# An antibody Fv against a Psychrobacter phage tail protein

The target is a phage tail protein from Psychrobacter, possibly a single domain of it.

Target sequence: MALTKKNTKNAVLGKTQLLSAIASSAMLAPSRLPIKELDADVFVKRMTLGERDEYFEAMKEVKGKGNVEAFIIALVDENNEPLFTLDDIDIVKTIPPVLTDAVILEFNVINRFVIKKPEKKDDTDQPQEDEDLKNS

Starting Fv: VH: QVQLVQSGAEVKKPGSSVKVSCKASGGTLGGRPVSWVRQAPGQGLEWMGGIRATSGTTNYAQKFQGRVTITADESTSTAYMELSSLRSEDTAVYYCARAHILSNYVLAIWGQGTMVTVSS VL: DIQMTQSPSTLSASVGDRVTITCRASRDISKSVAWYQQKPGKAPKLLIYLADILKSGVPSRFSGSGSGTEFTLTISSLQPDDFATYYCQQANTRYPITFGGGTKVEIK

Backbone model:
Amino acid sequence: MALTKKNTKNAVLGKTQLLSAIASSAMLAPSRLPIKELDADVFVKRMTLGERDEYFEAMKEVKGKGNVEAFIIALVDENNEPLFTLDDIDIVKTIPPVLTDAVILEFNVINRFVIKKPEKKDDTDQPQEDEDLKNS
Amino acid sequence: QVQLVQSGAEVKKPGSSVKVSCKASGGTLGGRPVSWVRQAPGQGLEWMGGIRATSGTTNYAQKFQGRVTITADESTSTAYMELSSLRSEDTAVYYCARAHILSNYVLAIWGQGTMVTVSS
Amino acid sequence: DIQMTQSPSTLSASVGDRVTITCRASRDISKSVAWYQQKPGKAPKLLIYLADILKSGVPSRFSGSGSGTEFTLTISSLQPDDFATYYCQQANTRYPITFGGGTKVEIK
């Protein structure tokens, strides 16, 4: 009765429930990024798995010309619609790196291009197994 | 990979309307435009218009202004094109196409096409 | 509206030939051109965008070049799978989207 509910954090979702939950969530909403130098915010695109695959293909196609293209994909409005397109390449090249790097960094993090190792402050330290407790 | 799947072929009489659907499979319509392009038998490609499903913003070629209505349903990832007051010269294959991730004007993914025949 | 003039309208070639198709824009569109391949009864397929960027999965014998108003699509060594109709398209920031008239590449 109450015991099972106290131990349960969240519901386990099946296929239909998962898709419905994703559709109604902010999980695909763009990320709001403050830019201190501008005293303003921008939005950074959050992608589906399929869009992420398309992004990687596009970056391969542009062959090391990816900074401008990545920024164009990354910078969006509140509807995930790009603010710039390929037709704006010359304009985008004039944008200061402090802005473009901030946007691209956020984009890489929120879309999991940069996969952080699980933080294990304690796991390199196996002290809880007590094999090597230094009581001296 | 994303695919666009269109509704089946239609035979119509002059003066009637046709509505063709275009469903995204393996992705969404998202913030990228979906365009409609037609091709009459033996002829080239002709852009009719397009829509951004997220904002509802539409653009139409002047030739079709007033006869074409393009809509989208984000929840089903489906775009629609309705052409009214059909004439025999509207006989064509109608394609939907979704923009490339880098450009709203580059048509990266195309549906299989829907043949619409207008005859008396 | 930007007009795209494509030439030739028909081209006869043999397997192994180098094929070049030309497209001219009615005004400067920088590198904003795309190229499509279409086989009978099939939808067009994107080959190249931004004048010279090869779409993933397209064989490397296809290449594009040009800027401003004049653009080319080149097939370095024609293969049997390449007999098709090719279209250029202006991909500039303006609607309407416009295509060239097409170039049919036929077996000589």
């Amino acid at each position: 009765m109450a015991l099972t509910k106290k131990n349960t954090k969240n519901a386990v979702l099946g296929k239909t429930q998962l898709l419905s939950a994703i559709a109604s969530s902010a999980m695909l909403a763009p990320s709001r990024l403050p830019i201190k130098e501008l005293d303003a915010d921008v939005f950074v695109k959050r992608m589906t798995l399929g869009e992420r695959d398309e992004y990687f293909e596009a970056m391969k196609e542009v062959k090391g010309k990816g900074n401008v293209e990545a920024f164009i994909i990354a910078l969006v409005d509140e509807n995930n619609e790009p603010l710039f397109t390929l037709d704006d390449i010359d304009i985008v090249k004039t944008i200061p790196p402090v802005l473009t790097d901030a946007v691209i960094l956020e984009f890489n993090v929120i879309n999991r291009f940069v996969i952080k190792k699980p933080e294990k402050k304690d796991d390199t330290d196996q002290p809880q197994e007590d094999e090597d407790l230094k009581n001296s | 990979q994303v695919q666009l799947v269109q509704s089946g072929a239609e035979v119509k009489k002059p003066g009637s309307s046709v509505k063709v659907s275009c469903k995204a499979s393996g992705g969404t319509l998202g913030g990228r435009p979906v365009s409609w392009v037609r091709q009459a038998p033996g002829q080239g490609l002709e852009w009719m218009g397009g829509i951004r499903a997220t904002s509802g913003t539409t653009n139409y070629a002047q030739k079709f202004q007033g006869r074409v209505t393009i809509t989208a349903d984000e929840s089903t990832s489906t775009a629609y094109m309705e052409l009214s007051s059909l004439r025999s010269e509207d006989t064509a294959v109608y394609y939907c196409a979704r923009a490339h991730i880098l450009s709203n004007y580059v048509l990266a993914i195309w549906g299989q096409g829907t043949m619409v025949t207008v005859s008396s | 509206d930007i007009q795209m003039t494509q030439s030739p309208s028909t081209l006869s070639a043999s397997v192994g030939d180098r094929v070049t198709i030309t497209c001219r824009a009615s005004r400067d569109i920088s590198k904003s051109v795309a190229w499509y391949q279409q086989k009978p009864g099939k939808a067009p397929k994107l080959l190249i965008y931004l004048a010279d960027i090869l779409k993933s999965g397209v064989p490397s014998r296809f290449s594009g070049s040009g800027s401003g108003t004049e653009f080319t699509l080149t097939i370095s060594s024609l293969q049997p799978d390449d007999f098709a109709t090719y279209y250029c398209q202006q991909a500039n920031t303006r609607y309407p989207i416009t295509f060239g008239g097409g170039t049919k590449v036929e077996i000589k």

The site combines helical residues, including Glu54, Ala58, Glu61 and Ile73, with loop residues such as Lys45, Glu81, Leu86 and Asp87. Binder residues always carry VH or VL; unlabelled residues are the target's. Numbering runs sequentially along each chain, not by an antibody scheme.

All structures and binding outcomes here are computed rather than measured. Each mutant is built on and compared with the reference, the best design so far.

## CDR-H3 and the surrounding contacts

Q: VH Ser55 hydrogen-bonds to Glu81, VL Tyr49 hydrogen-bonds to Glu61 and leans on Leu86, and VL Thr93 touches Asp87. Is VH p.Ser55Thr with VL p.Tyr49Ser and p.Thr93Ala worth synthesizing for tighter binding?

A: No, it is predicted to bind far worse. No reliable bound structure emerges, so new contacts are unknown. Losing the tyrosine's reach is one possible cause.

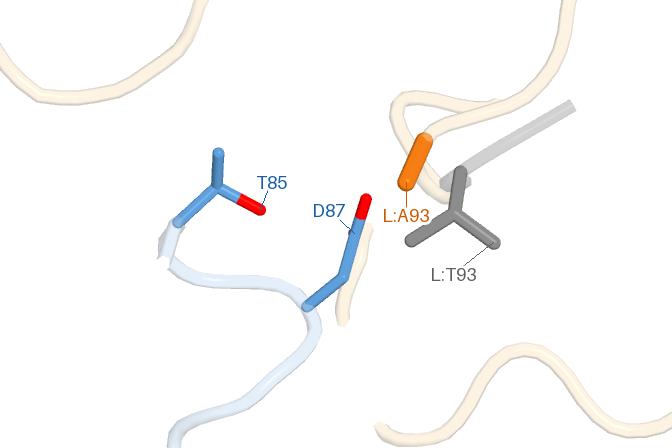
VL p.Thr93Ala near Thr85 and Asp87, with the old side chain gray, the new one orange and target residues blue. Here and below, any dashes link polar atoms that lie close in one sampled model; the text counts only contacts that most of the models share.

Q: VH Leu29 has no lasting contact, VH Leu102 sits among Ala58, Glu69, Ile73 and Leu86, and VL Thr93 touches Asp87. Should VH p.Leu29Phe and p.Leu102Phe with VL p.Thr93Pro bind worse than the reference?

A: No, it is predicted to bind better and becomes the reference. VH Phe102 adds Val62 and Ile72 and keeps the backbone hydrogen bond to Leu86. VH Phe29 makes no lasting contact, and VL Pro93 still meets Asp87. Better filling of a largely hydrophobic pocket may explain the gain, though no change is isolated.

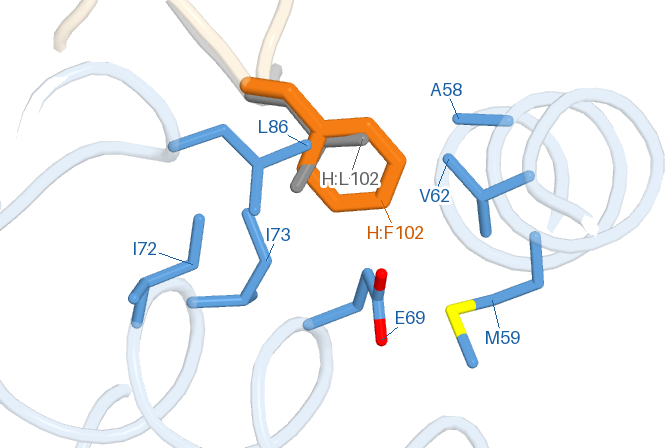
VH p.Leu102Phe among Ala58, Val62, Ile72, Ile73 and Leu86.

Q: VH Arg32 forms a salt bridge with Glu54, VH Phe102 fills the pocket, and VL Lys55 pairs with Glu61. Does VH p.Arg32Leu and p.Phe102Leu with VL p.Lys55Arg weaken or strengthen binding?

A: Neither; predicted binding holds steady, and the reference stays. VH Leu32 rests against Pro82, VH Leu102 gives up Val62 and Ile72, and VL Arg55 keeps the salt bridge. Gains and losses may cancel.

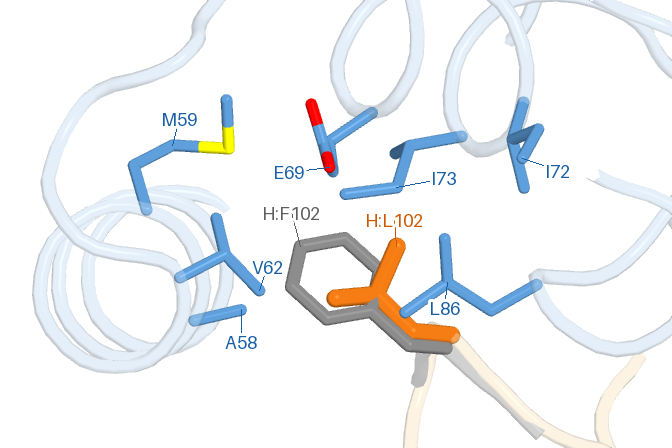
VH p.Phe102Leu among Ala58, Val62, Ile72, Ile73 and Leu86.

Q: VL Tyr49, a framework residue, lies against Glu61 and hydrogen-bonds to it, while VL Leu50 touches Leu86 and Asp87. Is VL p.Tyr49Ile with p.Leu50Ile worth making?

A: No, predicted binding is far worse. VL Ile49 only grazes Glu61, and VL Ile50 retains just Leu86. Glu61 also loses its salt bridge to VL Lys55 and a hydrogen bond from VL Ser56. Isoleucine lacks a hydroxyl, so the polar network around Glu61 probably suffers.

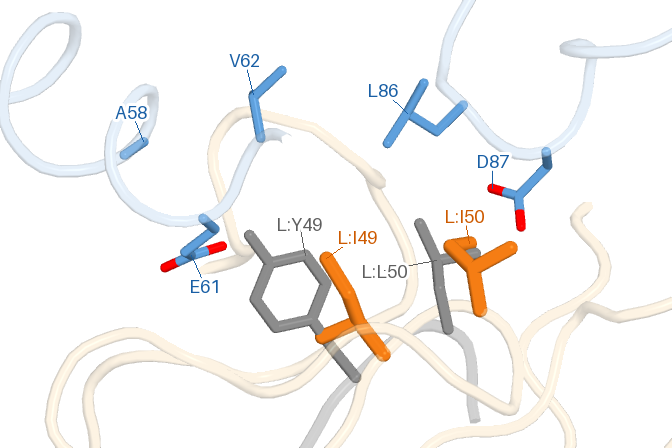
VL p.Tyr49Ile and p.Leu50Ile near Glu61, Leu86 and Asp87.

Q: VH Ile101 nestles against Glu54, Tyr55, Ala58 and Ile73, and VL Pro93 touches Asp87. Should VH p.Ile101Phe with VL p.Pro93Arg bind worse than the reference?

A: Yes, far worse in the prediction. VH Phe101 trades Ala58 for Glu51, and VL Arg93 gains a salt bridge with Asp88, but VH Ser103 loses its hydrogen bond to Asp87. The ring may fit poorly against the helix, although either change could be responsible.

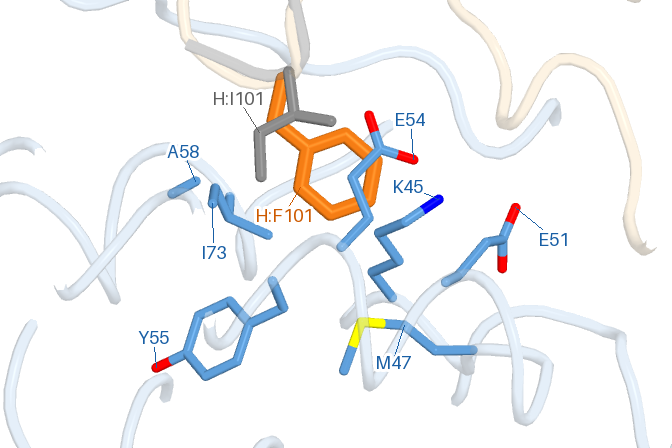
VH p.Ile101Phe beside Glu51, Glu54, Tyr55, Ala58 and Ile73.

## CDR-H1 and neighbouring loops

Q: VH Gly30 brushes Lys45 and Glu51, and VL Lys55 pairs with Glu61. Does VH p.Gly30Ser with VL p.Lys55Arg weaken or strengthen binding?

A: It strengthens predicted binding, and both changes enter the reference. VH Ser30 settles against Glu51, VL Arg55 keeps the salt bridge, and VL Ser56 shifts a hydrogen bond from Glu61 to Glu57. Serine may steady the loop and arginine may suit the acidic helix, but their shares cannot be separated.

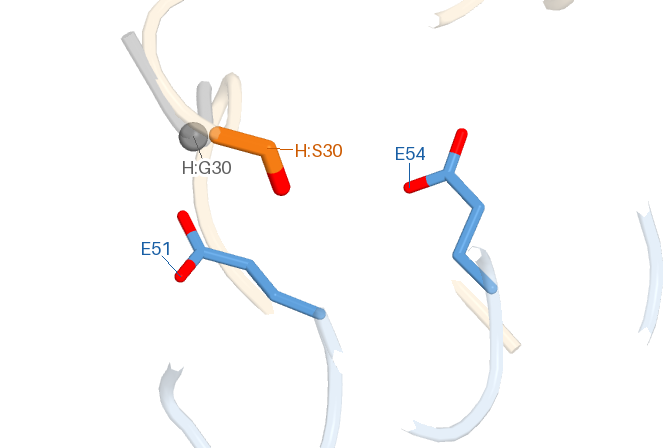
VH p.Gly30Ser near Glu51 and Glu54.

Q: VH Arg32 now rests on Pro82, VL Asn92 has no lasting contact, and VL Pro93 touches Asp87. Is VH p.Arg32Leu with VL p.Asn92Ser and p.Pro93Thr worth synthesizing?

A: No, it is expected to bind far worse. VH Leu32 and VL Thr93 keep the same partners, and VL Ser92 skims Asp87. These contacts do not explain the drop; removing proline might loosen CDR-L3.

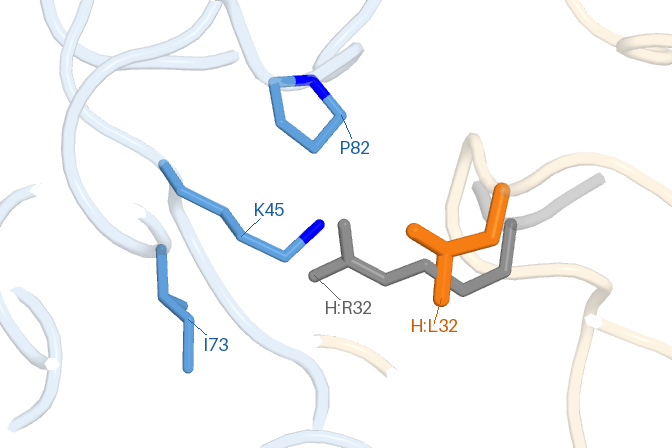
VH p.Arg32Leu near Lys45, Ile73 and Pro82.

Q: VH Ser30 touches Glu51, VH Ser55 hydrogen-bonds to Glu81, and VH Phe102 occupies the pocket. Should VH p.Ser30Lys, p.Ser55Arg and p.Phe102Arg together bind worse than the reference?

A: Yes, predicted binding falls sharply. VH Lys30 makes only glancing contacts, while VH Arg55 forms salt bridges with Asp77 and Glu81. VH Arg102 pairs with Glu69 but loses Val62, Ile72 and the backbone bond to Leu86. Burying a charge among hydrophobic residues plausibly costs more than the salt bridges repay.

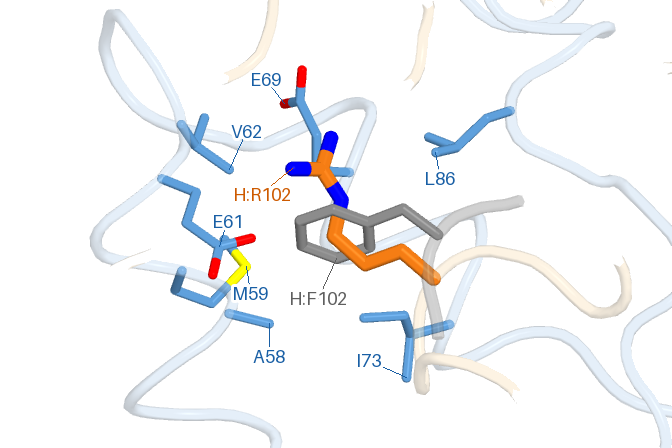
VH p.Phe102Arg among Ala58, Val62, Glu69, Ile73 and Leu86.

Q: VH Arg32 touches Pro82, VH Arg52 lies along Glu81, and VH Thr54 hydrogen-bonds to Glu81. Do VH p.Arg32Trp, p.Arg52Asn and p.Thr54Leu together weaken or strengthen binding?

A: They weaken predicted binding. VH Trp32 reaches Lys45 and Glu51, while VH Ser30 loses Glu51. VH Asn52 stays by Glu81, but VH Leu54 only brushes Asn79 and Asn80. Crowding in CDR-H1 or a poorer polar match to Glu81 could be the cause.

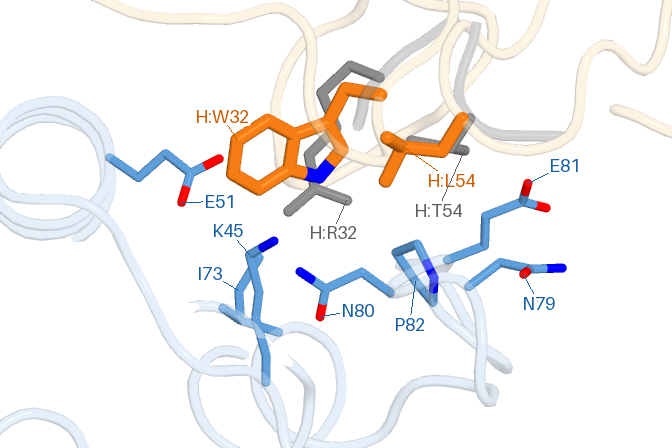
VH p.Arg32Trp and p.Thr54Leu near Lys45, Glu51, Asn79, Asn80 and Glu81.

## The pocket and the acidic rim

Q: VH Phe102 contacts Ala58, Val62, Glu69, Ile72, Ile73 and Leu86. Is VH p.Phe102Trp alone worth making?

A: No, it is predicted to bind worse. VH Trp102 keeps the backbone bond and reaches Met59 but loses Ile72, and VL Ser56 no longer rests against Glu57. The larger ring probably exceeds what the pocket comfortably holds.

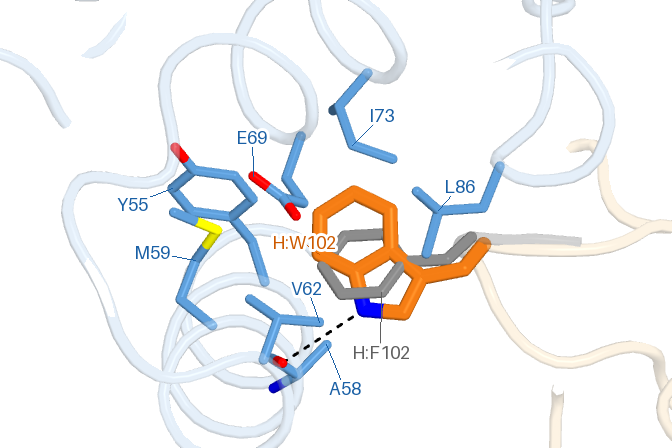
VH p.Phe102Trp among Ala58, Met59, Val62, Ile73 and Leu86.

Q: VH Ala53 has no lasting target contact. Should VH p.Ala53Pro bind worse than the reference?

A: No, predicted binding is about the same, and the reference stays. The proline makes no lasting contact either. VH Thr54 exchanges its Glu81 hydrogen bond for contact with Asn79, suggesting that this bond is replaceable.

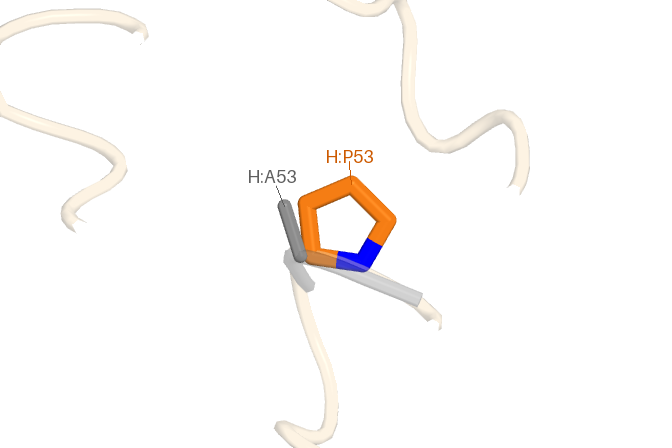
VH p.Ala53Pro, with no target residue close enough to be drawn.

Q: VH Ile109 grazes Glu54, and VL Tyr49 hydrogen-bonds to Glu61. Does VH p.Ile109Thr with VL p.Tyr49Thr weaken or strengthen binding?

A: It greatly weakens predicted binding. Neither threonine holds a target contact, VL Arg55 loses its salt bridge, and VH Ile101 loses Glu54. Threonine has a hydroxyl but is probably too short to stand in for tyrosine, though the VH change may contribute.

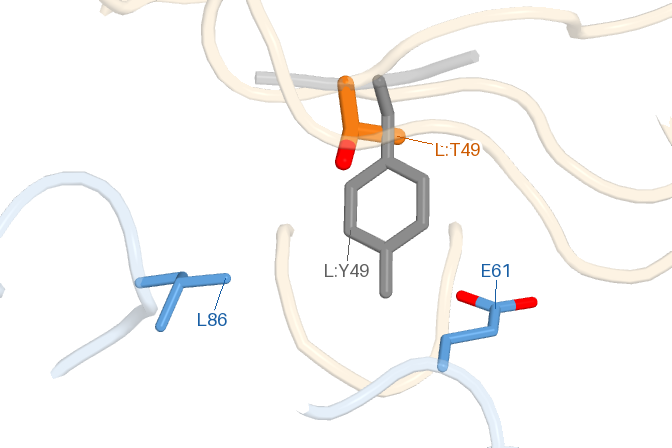
VL p.Tyr49Thr near Glu61 and Leu86.

Q: VH Arg52 touches Glu81, VH Ile109 grazes Glu54, and VL Ser56 hydrogen-bonds to Glu57 and Glu61. Is VH p.Arg52His and p.Ile109Asn with VL p.Ser56His worth synthesizing?

A: No, it is expected to bind worse. VH His52 keeps Glu81, and VL His56 keeps its hydrogen bonds and reaches Lys60. VH Asn109 has no lasting contact, and VH Ile101 loses Glu54 and Ala58. As both polar replacements of VH Ile109 coincide with looser VH Ile101 contacts, it may help support CDR-H3.

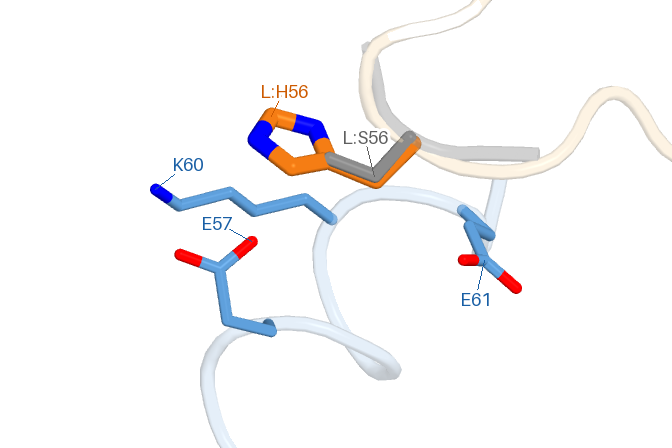
VL p.Ser56His beside Glu57, Lys60 and Glu61.

## CDR-H1 beside Lys45 and Glu51

Q: VH Arg32 rests against Pro82. Should VH p.Arg32Ile alone bind worse than the reference?

A: No, it is predicted to bind better and becomes the reference. VH Ile32 hardly reaches Pro82, but VH Phe29 now lies against Lys45, Glu51 and Glu54. The benefit seems indirect: the compact, branched side chain may let CDR-H1 settle differently. Leucine and tryptophan here came only with other changes, so they offer no clean comparison.

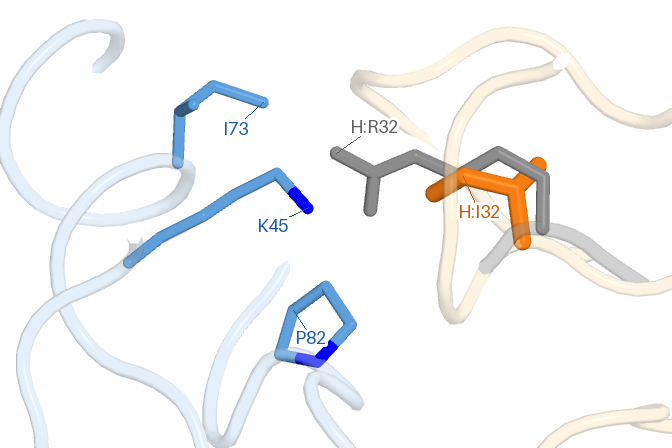
VH p.Arg32Ile near Lys45, Ile73 and Pro82.

Q: VH Ser30 now hydrogen-bonds to Asn80 and, through backbone, to Lys45 and Glu51. Does VH p.Ser30Thr weaken or strengthen binding?

A: Neither; predicted binding is about the same, and the reference stays. VH Thr30 bonds to the same partners, and VH Phe29 adds Ile73. Either small hydroxyl side chain appears to serve.

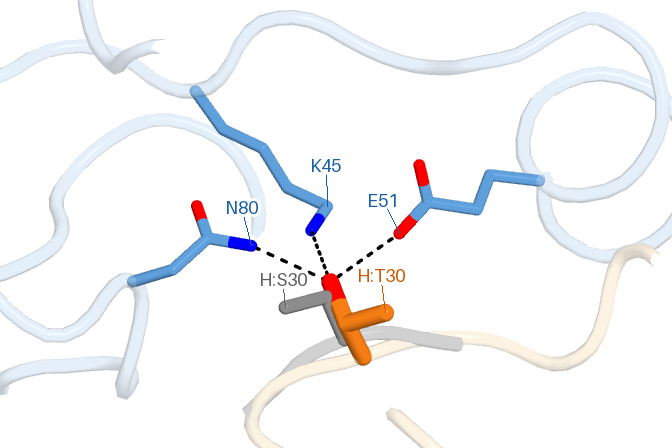
VH p.Ser30Thr beside Lys45, Glu51 and Asn80.

## What the target wants from a binder

The best design carries VH p.Leu29Phe, p.Gly30Ser, p.Arg32Ile and p.Leu102Phe with VL p.Lys55Arg and p.Thr93Pro. It is predicted to bind far better than the start, with a confidently modelled interface.

Final Fv: VH: QVQLVQSGAEVKKPGSSVKVSCKASGGTFSGIPVSWVRQAPGQGLEWMGGIRATSGTTNYAQKFQGRVTITADESTSTAYMELSSLRSEDTAVYYCARAHIFSNYVLAIWGQGTMVTVSS VL: DIQMTQSPSTLSASVGDRVTITCRASRDISKSVAWYQQKPGKAPKLLIYLADILRSGVPSRFSGSGSGTEFTLTISSLQPDDFATYYCQQANPRYPITFGGGTKVEIK

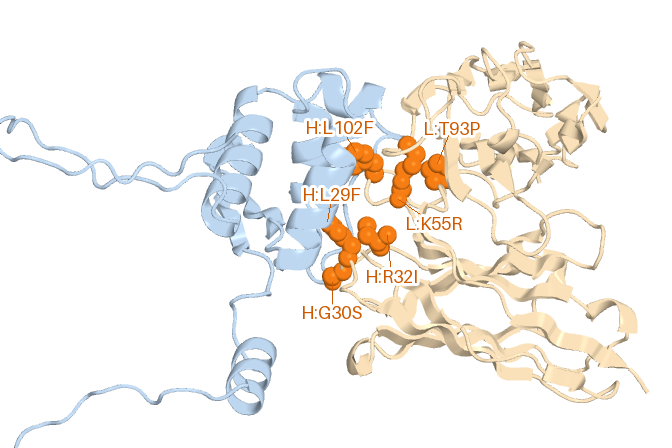
The final complex, with the target pale blue, the binder pale orange and side chains that differ from the start as orange spheres.

The predictions favor a hydrophobic centre, with VH Ile101 against the helix and VH Phe102 in the pocket, its backbone bonded to Leu86. In CDR-H1 they favor VH Ile32, serine or threonine at VH position 30, and VH Phe29 lying against Lys45, Met47, Glu51 and Glu54.

The acidic rim suits well-placed polar groups. VL Tyr49, VL Ser56, VL Arg55 and VH His100 surround Glu61, and VH Arg98 pairs with Glu54. VH Arg52, VH Thr54 and VH Ser55 meet Glu81, while VH Ser103 and VL Ser32 bond to Asp87 near VL Pro93.

The clearest thing to avoid is tryptophan at VH position 102. On evidence from combined changes, the predictions also disfavor shortening VL Tyr49, enlarging VH Ile101, making VH Ile109 polar or putting a charge in the pocket. New salt bridges alone do not ensure better predicted binding, even on this acidic surface.